Helix-Face Recognition in a Minibinder Against an SRPBCC Family Protein

The target is an SRPBCC family protein from Alphaproteobacteria, and the binder is a 94-residue minibinder.

Target sequence: MKGAIMDVEVSVIIPFAAEKVWTLVGGFNLLPAISSGCVTSTLEDGGRVRVLTNKDGSILWERMLSFDDAARQLSYLITDSKGFSSAYDVGYIGTVKVCEKDKHTAIFLYKGDFEPTPGTTVEAARAAVNAFAQDCAKGIERVLQRLEKR

Starting binder sequence: GLTPEERRNEYVKDEPDPKLKALLIQSDIISKLTKEQVNEIQQIVKDAKKQGDLIETKQAYVTKKLTEFGEKYKINKGEIKGAILQTKKAFFPN

Here is the predicted structure of the unmutated complex.
């Protein structure tokens, strides 16, 4: 078995203060606001699990593994899935962190740790994680731009 | 009672490897396990360190033993796969 461990890290600069970015990223139930593929999020188990329904009809159960408000970092584990077809599946650990670049600019860091699903190339696995992180970064910027005009 | 973190601390307070101790304390999986089950995971990691010279051999041992552990105790597949991943990253990285 050649089940290589993937450690895919993506960094995206967002032209908003880190605290504003973290308000969205640190809201575990807010993924539908920032990910274009996610339709709903419902909290279970006292808020420790988010149940995501995606546009393609798939469902993911993601359990929070860690939350550090001061470090602006959280991580989660995909514990269960239904109809989800991706470079990764259950056992995937996602980590998000928001760093300050300067007083008006944040760095959005996303990391995926996983063993790729059978038949997935390294290139496809990296592309899948990168696409998710880029999509979330665009969503964060879009929401913050809208809030700033109000 | 004890908080989940306090229970985890009690279960592993005598673990001499600080990296293994930290991993076990931080894992939500341990909050659901008995002390004896935690001891089994500790032994699996210790035995994996003794498997051959190649990182791949040690990683395969972790996968095999933690998968068997999960089946034996009927632990959620995603949780076991997450534990395998975290153990490999902590002790047997590529």
């Amino acid at each position: 078995m050649k089940g290589a461990i993937m450690d895919v890290e993506v960094s995206v600069i967002i032209p908003f203060a880190a605290e504003k970015v973290w308000t969205l990223v640190g809201g575990f139930n807010l993924l539908p606001a920032i990910s274009s593929g996610c339709v709903t999020s419902t909290l279970e188990d006292g808020g420790r699990v988010r149940v995501l329904t995606n546009k393609d009809g798939s469902i993911l159960w993601e359990r929070m593994l860690s939350f550090d408000d001061a470090a602006r970092q959280l991580s989660y584990l995909i514990t269960d899935s239904k109809g989800f077809s991706s470079a990764y599946d259950v056992g995937y650990i996602g980590t998000v962190k928001v760093c300050e670049k300067d007083k008006h600019t944040a760095i959005f860091l996303y990391k995926g740790d996983f063993e790729p699903t059978p038949g997935t190339t390294v290139e496809a696995a990296r592309a899948a994680v990168n696409a998710f992180a880029q999509d979330c970064a665009k969503g964060i910027e879009r929401v913050l731009q809208r809030l700033e005009k109000r | 009672g004890l908080t989940p973190e306090e229970r985890r601390n009690e279960y592993v307070k005598d673990e001499p490897d600080p990296k293994l101790k930290a991993l076990l304390i931080q894992s939500d999986i341990i909050s659901k396990l008995t002390k004896e089950q935690v001891n089994e995971i500790q032994q699996i990691v210790k035995d994996a360190k003794k498997q051959g010279d190649l990182i791949e051999t040690k990683q395969a041992y972790v996968t095999k033993k933690l998968t068997e552990f999960g089946e034996k105790y009927k632990i959620n597949k995603g949780e076991i796969k997450g534990a395998i991943l975290q153990t490999k990253k902590a002790f047997f990285p590529n």

Every structure and every outcome described here is a model's prediction, not a laboratory measurement.

The starting design is the first incumbent, and the first variant carries K89F. The short version for K89F: likely far worse binding. In the incumbent, the binder's Lys89, on helix 5, lies against the target's Asp113 and forms a salt bridge with it, although the target's Lys111, of like charge, is close by. With Phe89 the model settles on no reliable placement, so no new contacts can be read. A plausible reason is that phenylalanine has no charge with which to answer Asp113. The starting design remains the incumbent.

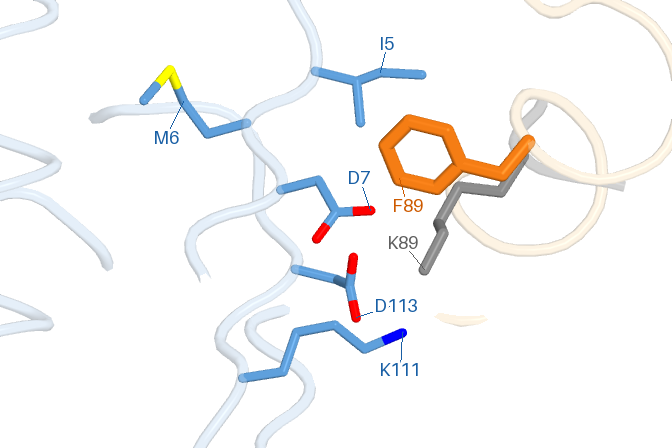
Close-up of K89F laid onto the earlier design's pose, with the old side chain in gray, the new one in orange, and the target's Ile5, Met6, Asp7, Lys111 and Asp113 in blue. Here and below, any dashes link polar atoms that lie close in one sampled model; some don't hold up in repeat predictions, and the text doesn't count them.

The next variant is E79D + N94F. Checked in silico, E79D + N94F looks like a binder downgrade. The binder's Glu79, on helix 5, forms a salt bridge with the target's Arg63, and the shorter Asp79 keeps it. Residue 94, in a loop at the chain's end, has no lasting contact with the target as either asparagine or phenylalanine. The contacts therefore do not explain the predicted loss, and the pair does not show which replacement causes it. Neither is carried forward.

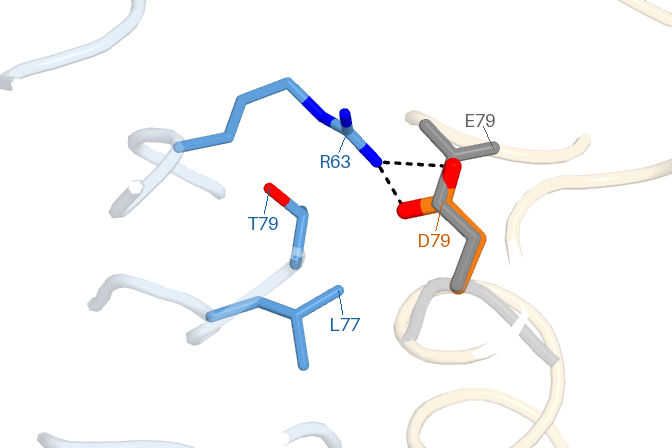
Close-up of E79D, with the target's Arg63, Leu77 and Thr79.

The next variant is G82A. In the event of G82A, affinity for the target will probably increase. Gly82, on the binder's helix 5, only grazes the target's Leu77, Gly91 and Ile93; Ala82 rests firmly against all three. The binder's Asn76 also gains a contact with the target's Thr79. The likely reason is that a small methyl group adds nonpolar contact where glycine has no side chain to offer. Ala82 is carried forward in the new incumbent.

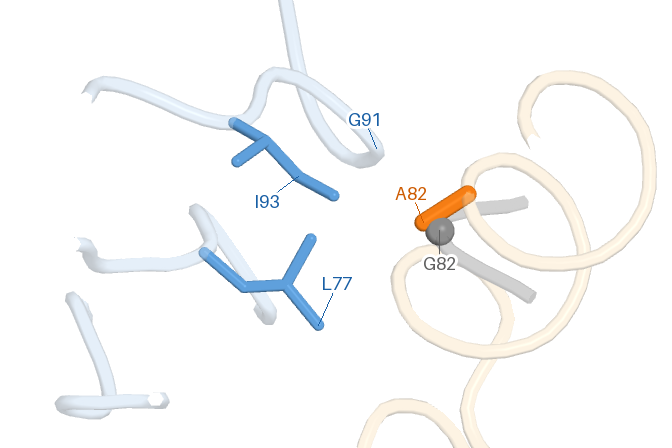
Close-up of G82A, with the target's Leu77, Gly91 and Ile93.

The next variant is A82L + Q86G. Introduced into the incumbent, A82L + Q86G produces a large predicted loss in binding to the target. Leu82 reaches the target's Leu65 and still meets Leu77 and Ile93, but gives up Gly91. Gly86 loses the contact that Gln86, also on helix 5, made with Ile93. Farther away, the backbone hydrogen bonds from the binder's Asp28 and Ile29 to the target's Arg63 disappear, as does Asn76's contact with Thr79. Leucine may be too bulky for this spot, but the loss of the side chain at 86 could matter as much. The incumbent keeps Ala82 and Gln86.

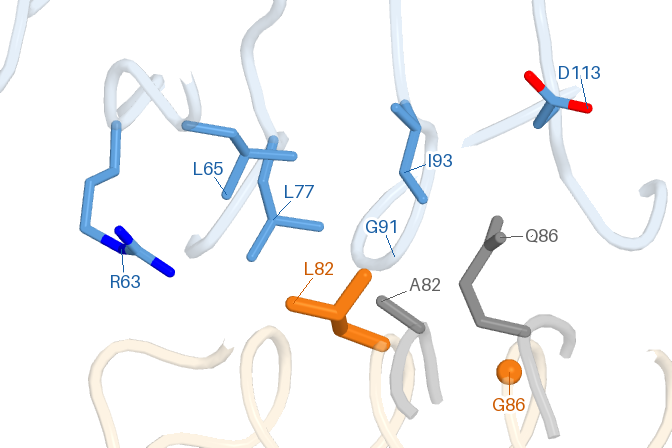
Close-up of A82L + Q86G, with the target's Arg63, Leu65, Leu77, Gly91, Ile93 and Asp113.

The next variant is K89A. With K89A, the binder is predicted to hold the target far less firmly. In this incumbent, the binder's Lys89 touches the target's Ile5 and forms salt bridges with both Asp7 and Asp113, with Lys111 still nearby. Ala89, like Phe89 before it, leaves the model without a dependable pose. Both replacements remove the positive charge, which is probably what this acidic part of the target requires. Lys89 stays.

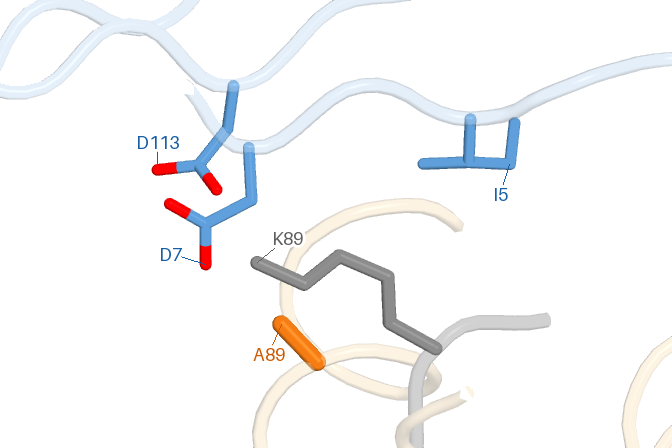
Close-up of K89A, with the target's Ile5, Asp7 and Asp113.

The next variant is N9K + S31P. When introduced into this binder, N9K + S31P is predicted to improve binding to the target. Residue 9, on helix 1, has no lasting contact with the target before or after. Ser31, in a loop, makes only slight contact with the target's Arg63, whereas Pro31 lies snugly against it. The added nonpolar surface of proline may help, but the two replacements were not separated. Both Lys9 and Pro31 are carried forward.

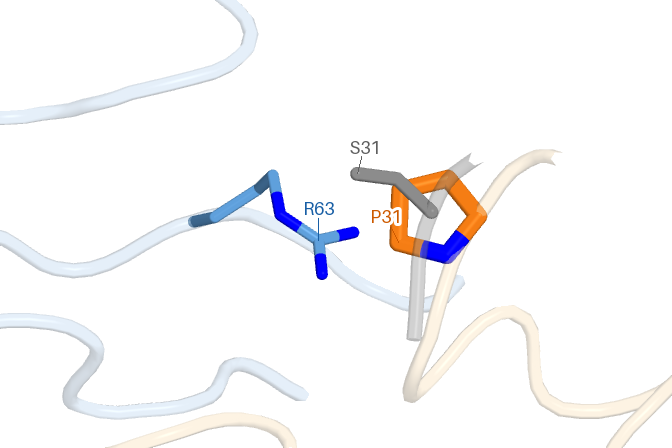
Close-up of S31P, with the target's Arg63.

The next variant is E79Q + K88F. The short version for E79Q + K88F: likely far worse binding. The binder's Gln79 loses the salt bridge to the target's Arg63 and only skims Arg63, Leu77 and Thr79. Phe88, also on helix 5, keeps the contact with the target's Ile5 that Lys88 made. In the binder's loop, Ile29 gains contact with Leu65 but loses its backbone hydrogen bond to Arg63, and Pro31 comes away from Arg63. Glutamine's lack of charge is a reasonable suspect, though the K88F replacement may contribute. The incumbent is unchanged.

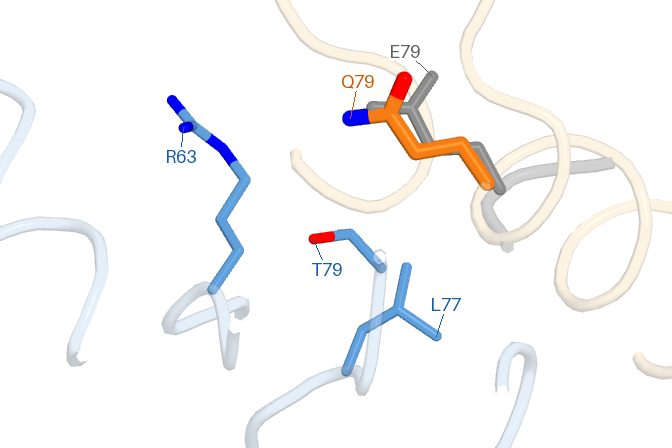
Close-up of E79Q, with the target's Arg63, Leu77 and Thr79.

The next variant is K88D. Checked in silico, K88D looks like a severe binder downgrade. Lys88 rests on the target's Ile5; Asp88 finds no lasting contact, and the whole pose shifts. Aspartate is shorter and oppositely charged, so it probably cannot replace the contact made by lysine's long side chain. Lys88 stays.

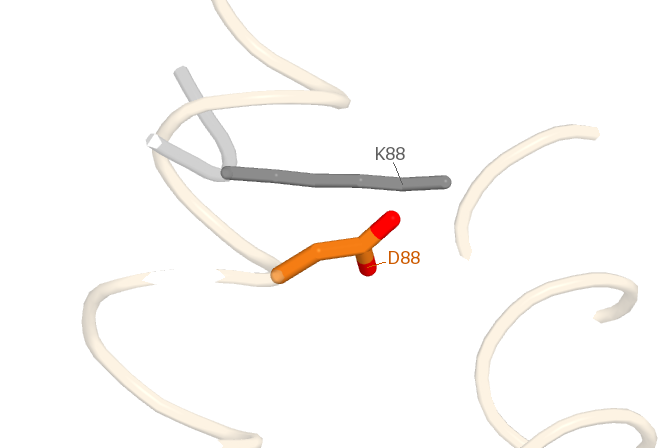
Close-up of K88D, with the old binder laid onto the new pose and no target residue close enough to be drawn.

The next variant is Q59R. In the event of Q59R, affinity for the target will probably stay put. Gln59, on the binder's helix 4, makes only marginal contact with the target's Ile5, and Arg59 does the same. The extra charge apparently finds no partner here. Gln59 is retained.

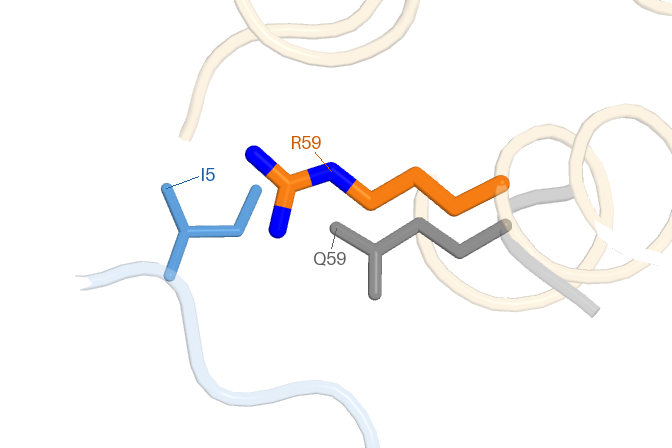
Close-up of Q59R, with the target's Ile5.

The next variant is A82T + L85W. Introduced into the incumbent, A82T + L85W produces a large predicted loss in binding to the target. Thr82 merely brushes Leu77, Gly91 and Ile93, which Ala82 met closely. Trp85, on the same helix, keeps the contacts of Leu85 with the target's Asp113 and Phe114 and adds contact and a hydrogen bond with Glu115, but leaves Ile5. Pro31 also loses Arg63. Tryptophan's bulk may disturb the fit, yet the weakened contact at 82 is an equally open explanation. Ala82 and Leu85 stay.

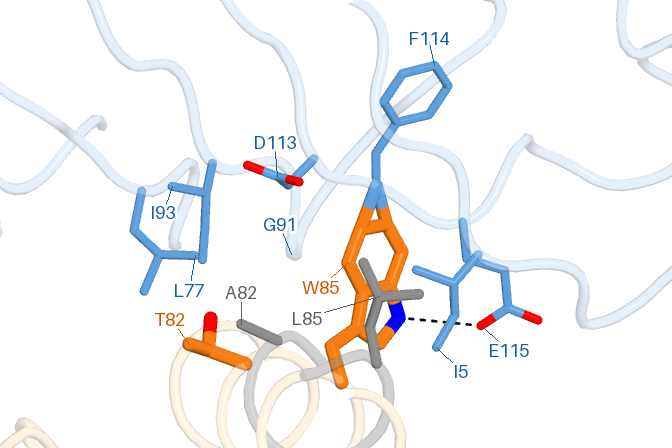
Close-up of A82T + L85W, with the target's Ile5, Leu77, Gly91, Ile93, Asp113, Phe114 and Glu115.

The next variant is P31F. With P31F, the binder is predicted to hold the target about as firmly as before. Phe31 has a looser contact with the target's Arg63 than Pro31 has. Nearby, Ile29 gives up its backbone hydrogen bond to Arg63 while Ile30 gains one; Ile29 also reaches Leu65, and Glu79 reaches Leu77. These gains may offset the losses. Pro31 remains in the incumbent.

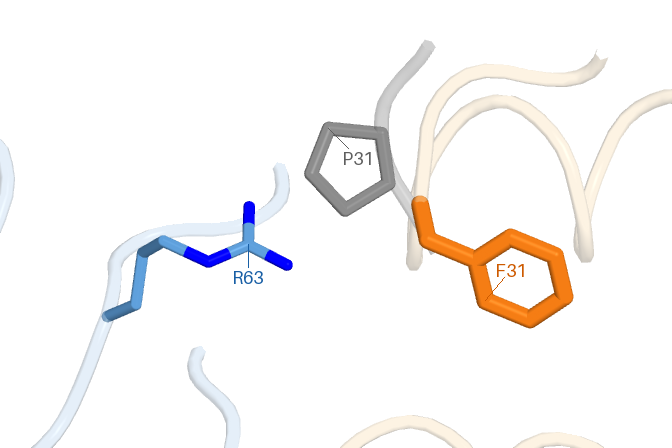
Close-up of P31F, with the target's Arg63.

The next variant is L85K. When introduced into this binder, L85K is predicted to impair binding to the target severely. Lys85 still touches Ile5, Asp113 and Phe114, and it even adds a salt bridge to Asp113 and a hydrogen bond to that residue's backbone. Meanwhile, Ala82 loses its contact with Ile93. The likely lesson is that a charged group is poorly suited to a site bordered by Ile5 and Phe114, even with an acidic partner in reach. Leu85 stays.

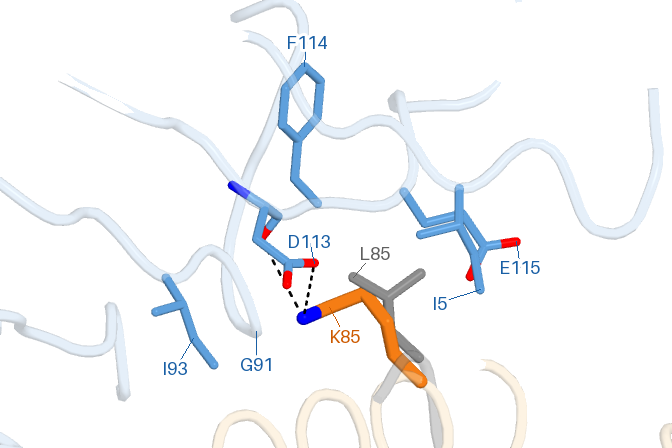
Close-up of L85K, with the target's Ile5, Gly91, Ile93, Asp113, Phe114 and Glu115.

The next variant is L85V + Q86N. The short version for L85V + Q86N: likely far worse binding. Val85 keeps Ile5 and Phe114 and touches Glu115, but loses Asp113. Asn86 has only a faint contact with Ile93, where Gln86 had a solid one. Elsewhere, Glu79 reaches Leu77 and Lys88 forms a salt bridge with Glu115. Both new side chains are shorter than the old, so lost reach is a plausible cause, but the shares of the two cannot be divided. The incumbent stands.

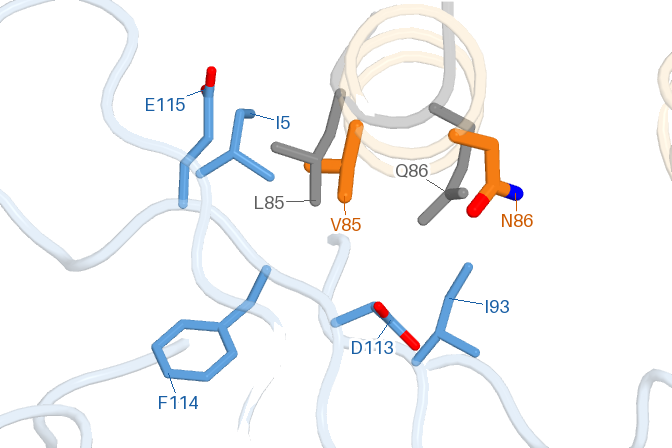
Close-up of L85V + Q86N, with the target's Ile5, Ile93, Asp113, Phe114 and Glu115.

The next variant is P31Y. Checked in silico, P31Y looks like a binder downgrade. Tyr31 makes only slight contact with the target's Arg48 and Arg63, in place of proline's closer contact with Arg63. Lys88 gains a salt bridge with Glu115, which evidently does not compensate. Because Phe31 loosens the same contact without a predicted penalty, the contacts alone do not fully explain this result. Pro31 stays.

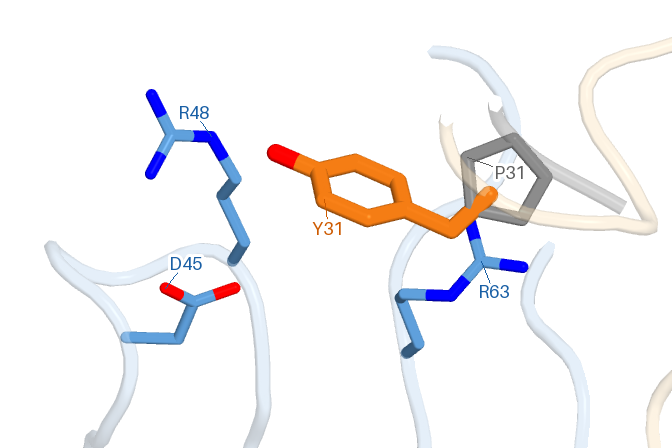
Close-up of P31Y, with the target's Asp45, Arg48 and Arg63.

The next variant is N39Q + Q86L. In the event of N39Q + Q86L, affinity for the target will probably increase. Residue 39, on helix 3, has no lasting contact with the target in either form. Leu86 rests on Ile93 as Gln86 did, but offers a nonpolar side chain to a nonpolar partner, which may suit it better. Ile29 also gains Leu65, and Lys88 gains contact and a salt bridge with Glu115, while Leu85 loses Ile5. The pair leaves the credit undivided. Both Gln39 and Leu86 are carried forward.

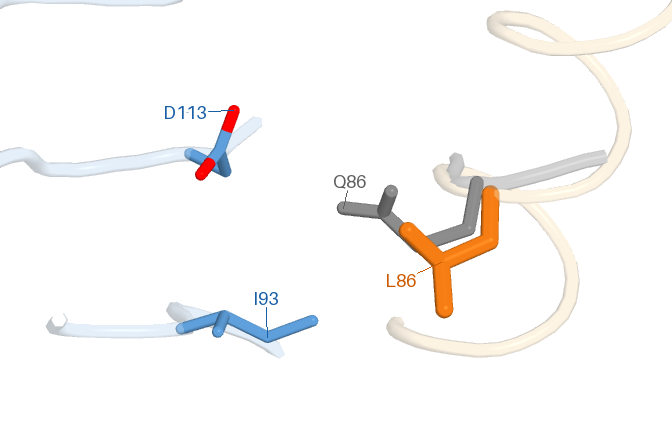
Close-up of Q86L, with the target's Ile93 and Asp113.

This variant is the overall best. It differs from the starting design by N9K, S31P, N39Q, G82A and Q86L, and is predicted to bind far better.

Final binder sequence: GLTPEERRKEYVKDEPDPKLKALLIQSDIIPKLTKEQVQEIQQIVKDAKKQGDLIETKQAYVTKKLTEFGEKYKINKGEIKAAILLTKKAFFPN

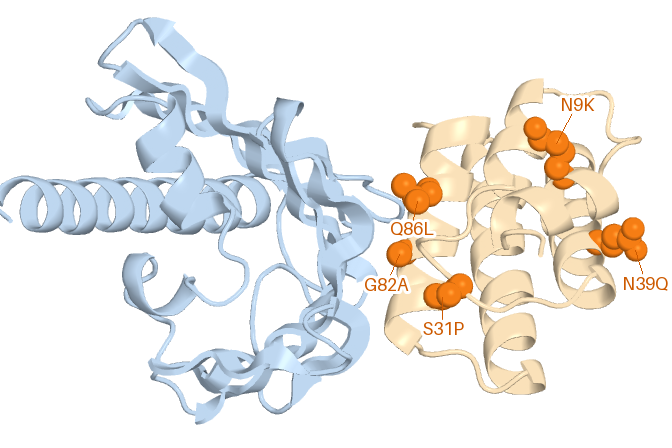
The whole final complex, with the target in pale blue, the binder in pale orange, and the side chains that differ from the start as orange spheres.

The predictions favor a binder whose helix 5 carries most of the interface. Position 89 needs lysine, facing the target's Asp7 and Asp113; both uncharged replacements fail badly in the model. Position 85 favors leucine against Asp113 and Phe114: lysine alone is strongly disfavored, and tryptophan and valine fare badly in pairs. Position 82 wants a small nonpolar side chain beside Leu77, Gly91 and Ile93. Alanine surpasses glycine there, while leucine and threonine appear only in losing pairs. Position 86 seems to suit leucine against Ile93, though its gain came together with N39Q.

Charge matters at the edges too. Glutamate at 79 pairs with the target's Arg63, and the aspartate and glutamine variants both do worse, each alongside a second replacement. Lysine at 88 serves Ile5 and Glu115, and aspartate there should be avoided. In the loop, proline at 31 sits well against Arg63; phenylalanine is predicted to be equivalent and tyrosine worse. Asp28 and Ile29 offer backbone hydrogen bonds to Arg63, and Asn76 bonds with Thr79 and Asp80, but none of these three was varied, so their importance is untested even in the model. Above all, the predictions advise against removing the charge at 89 or placing one at 85.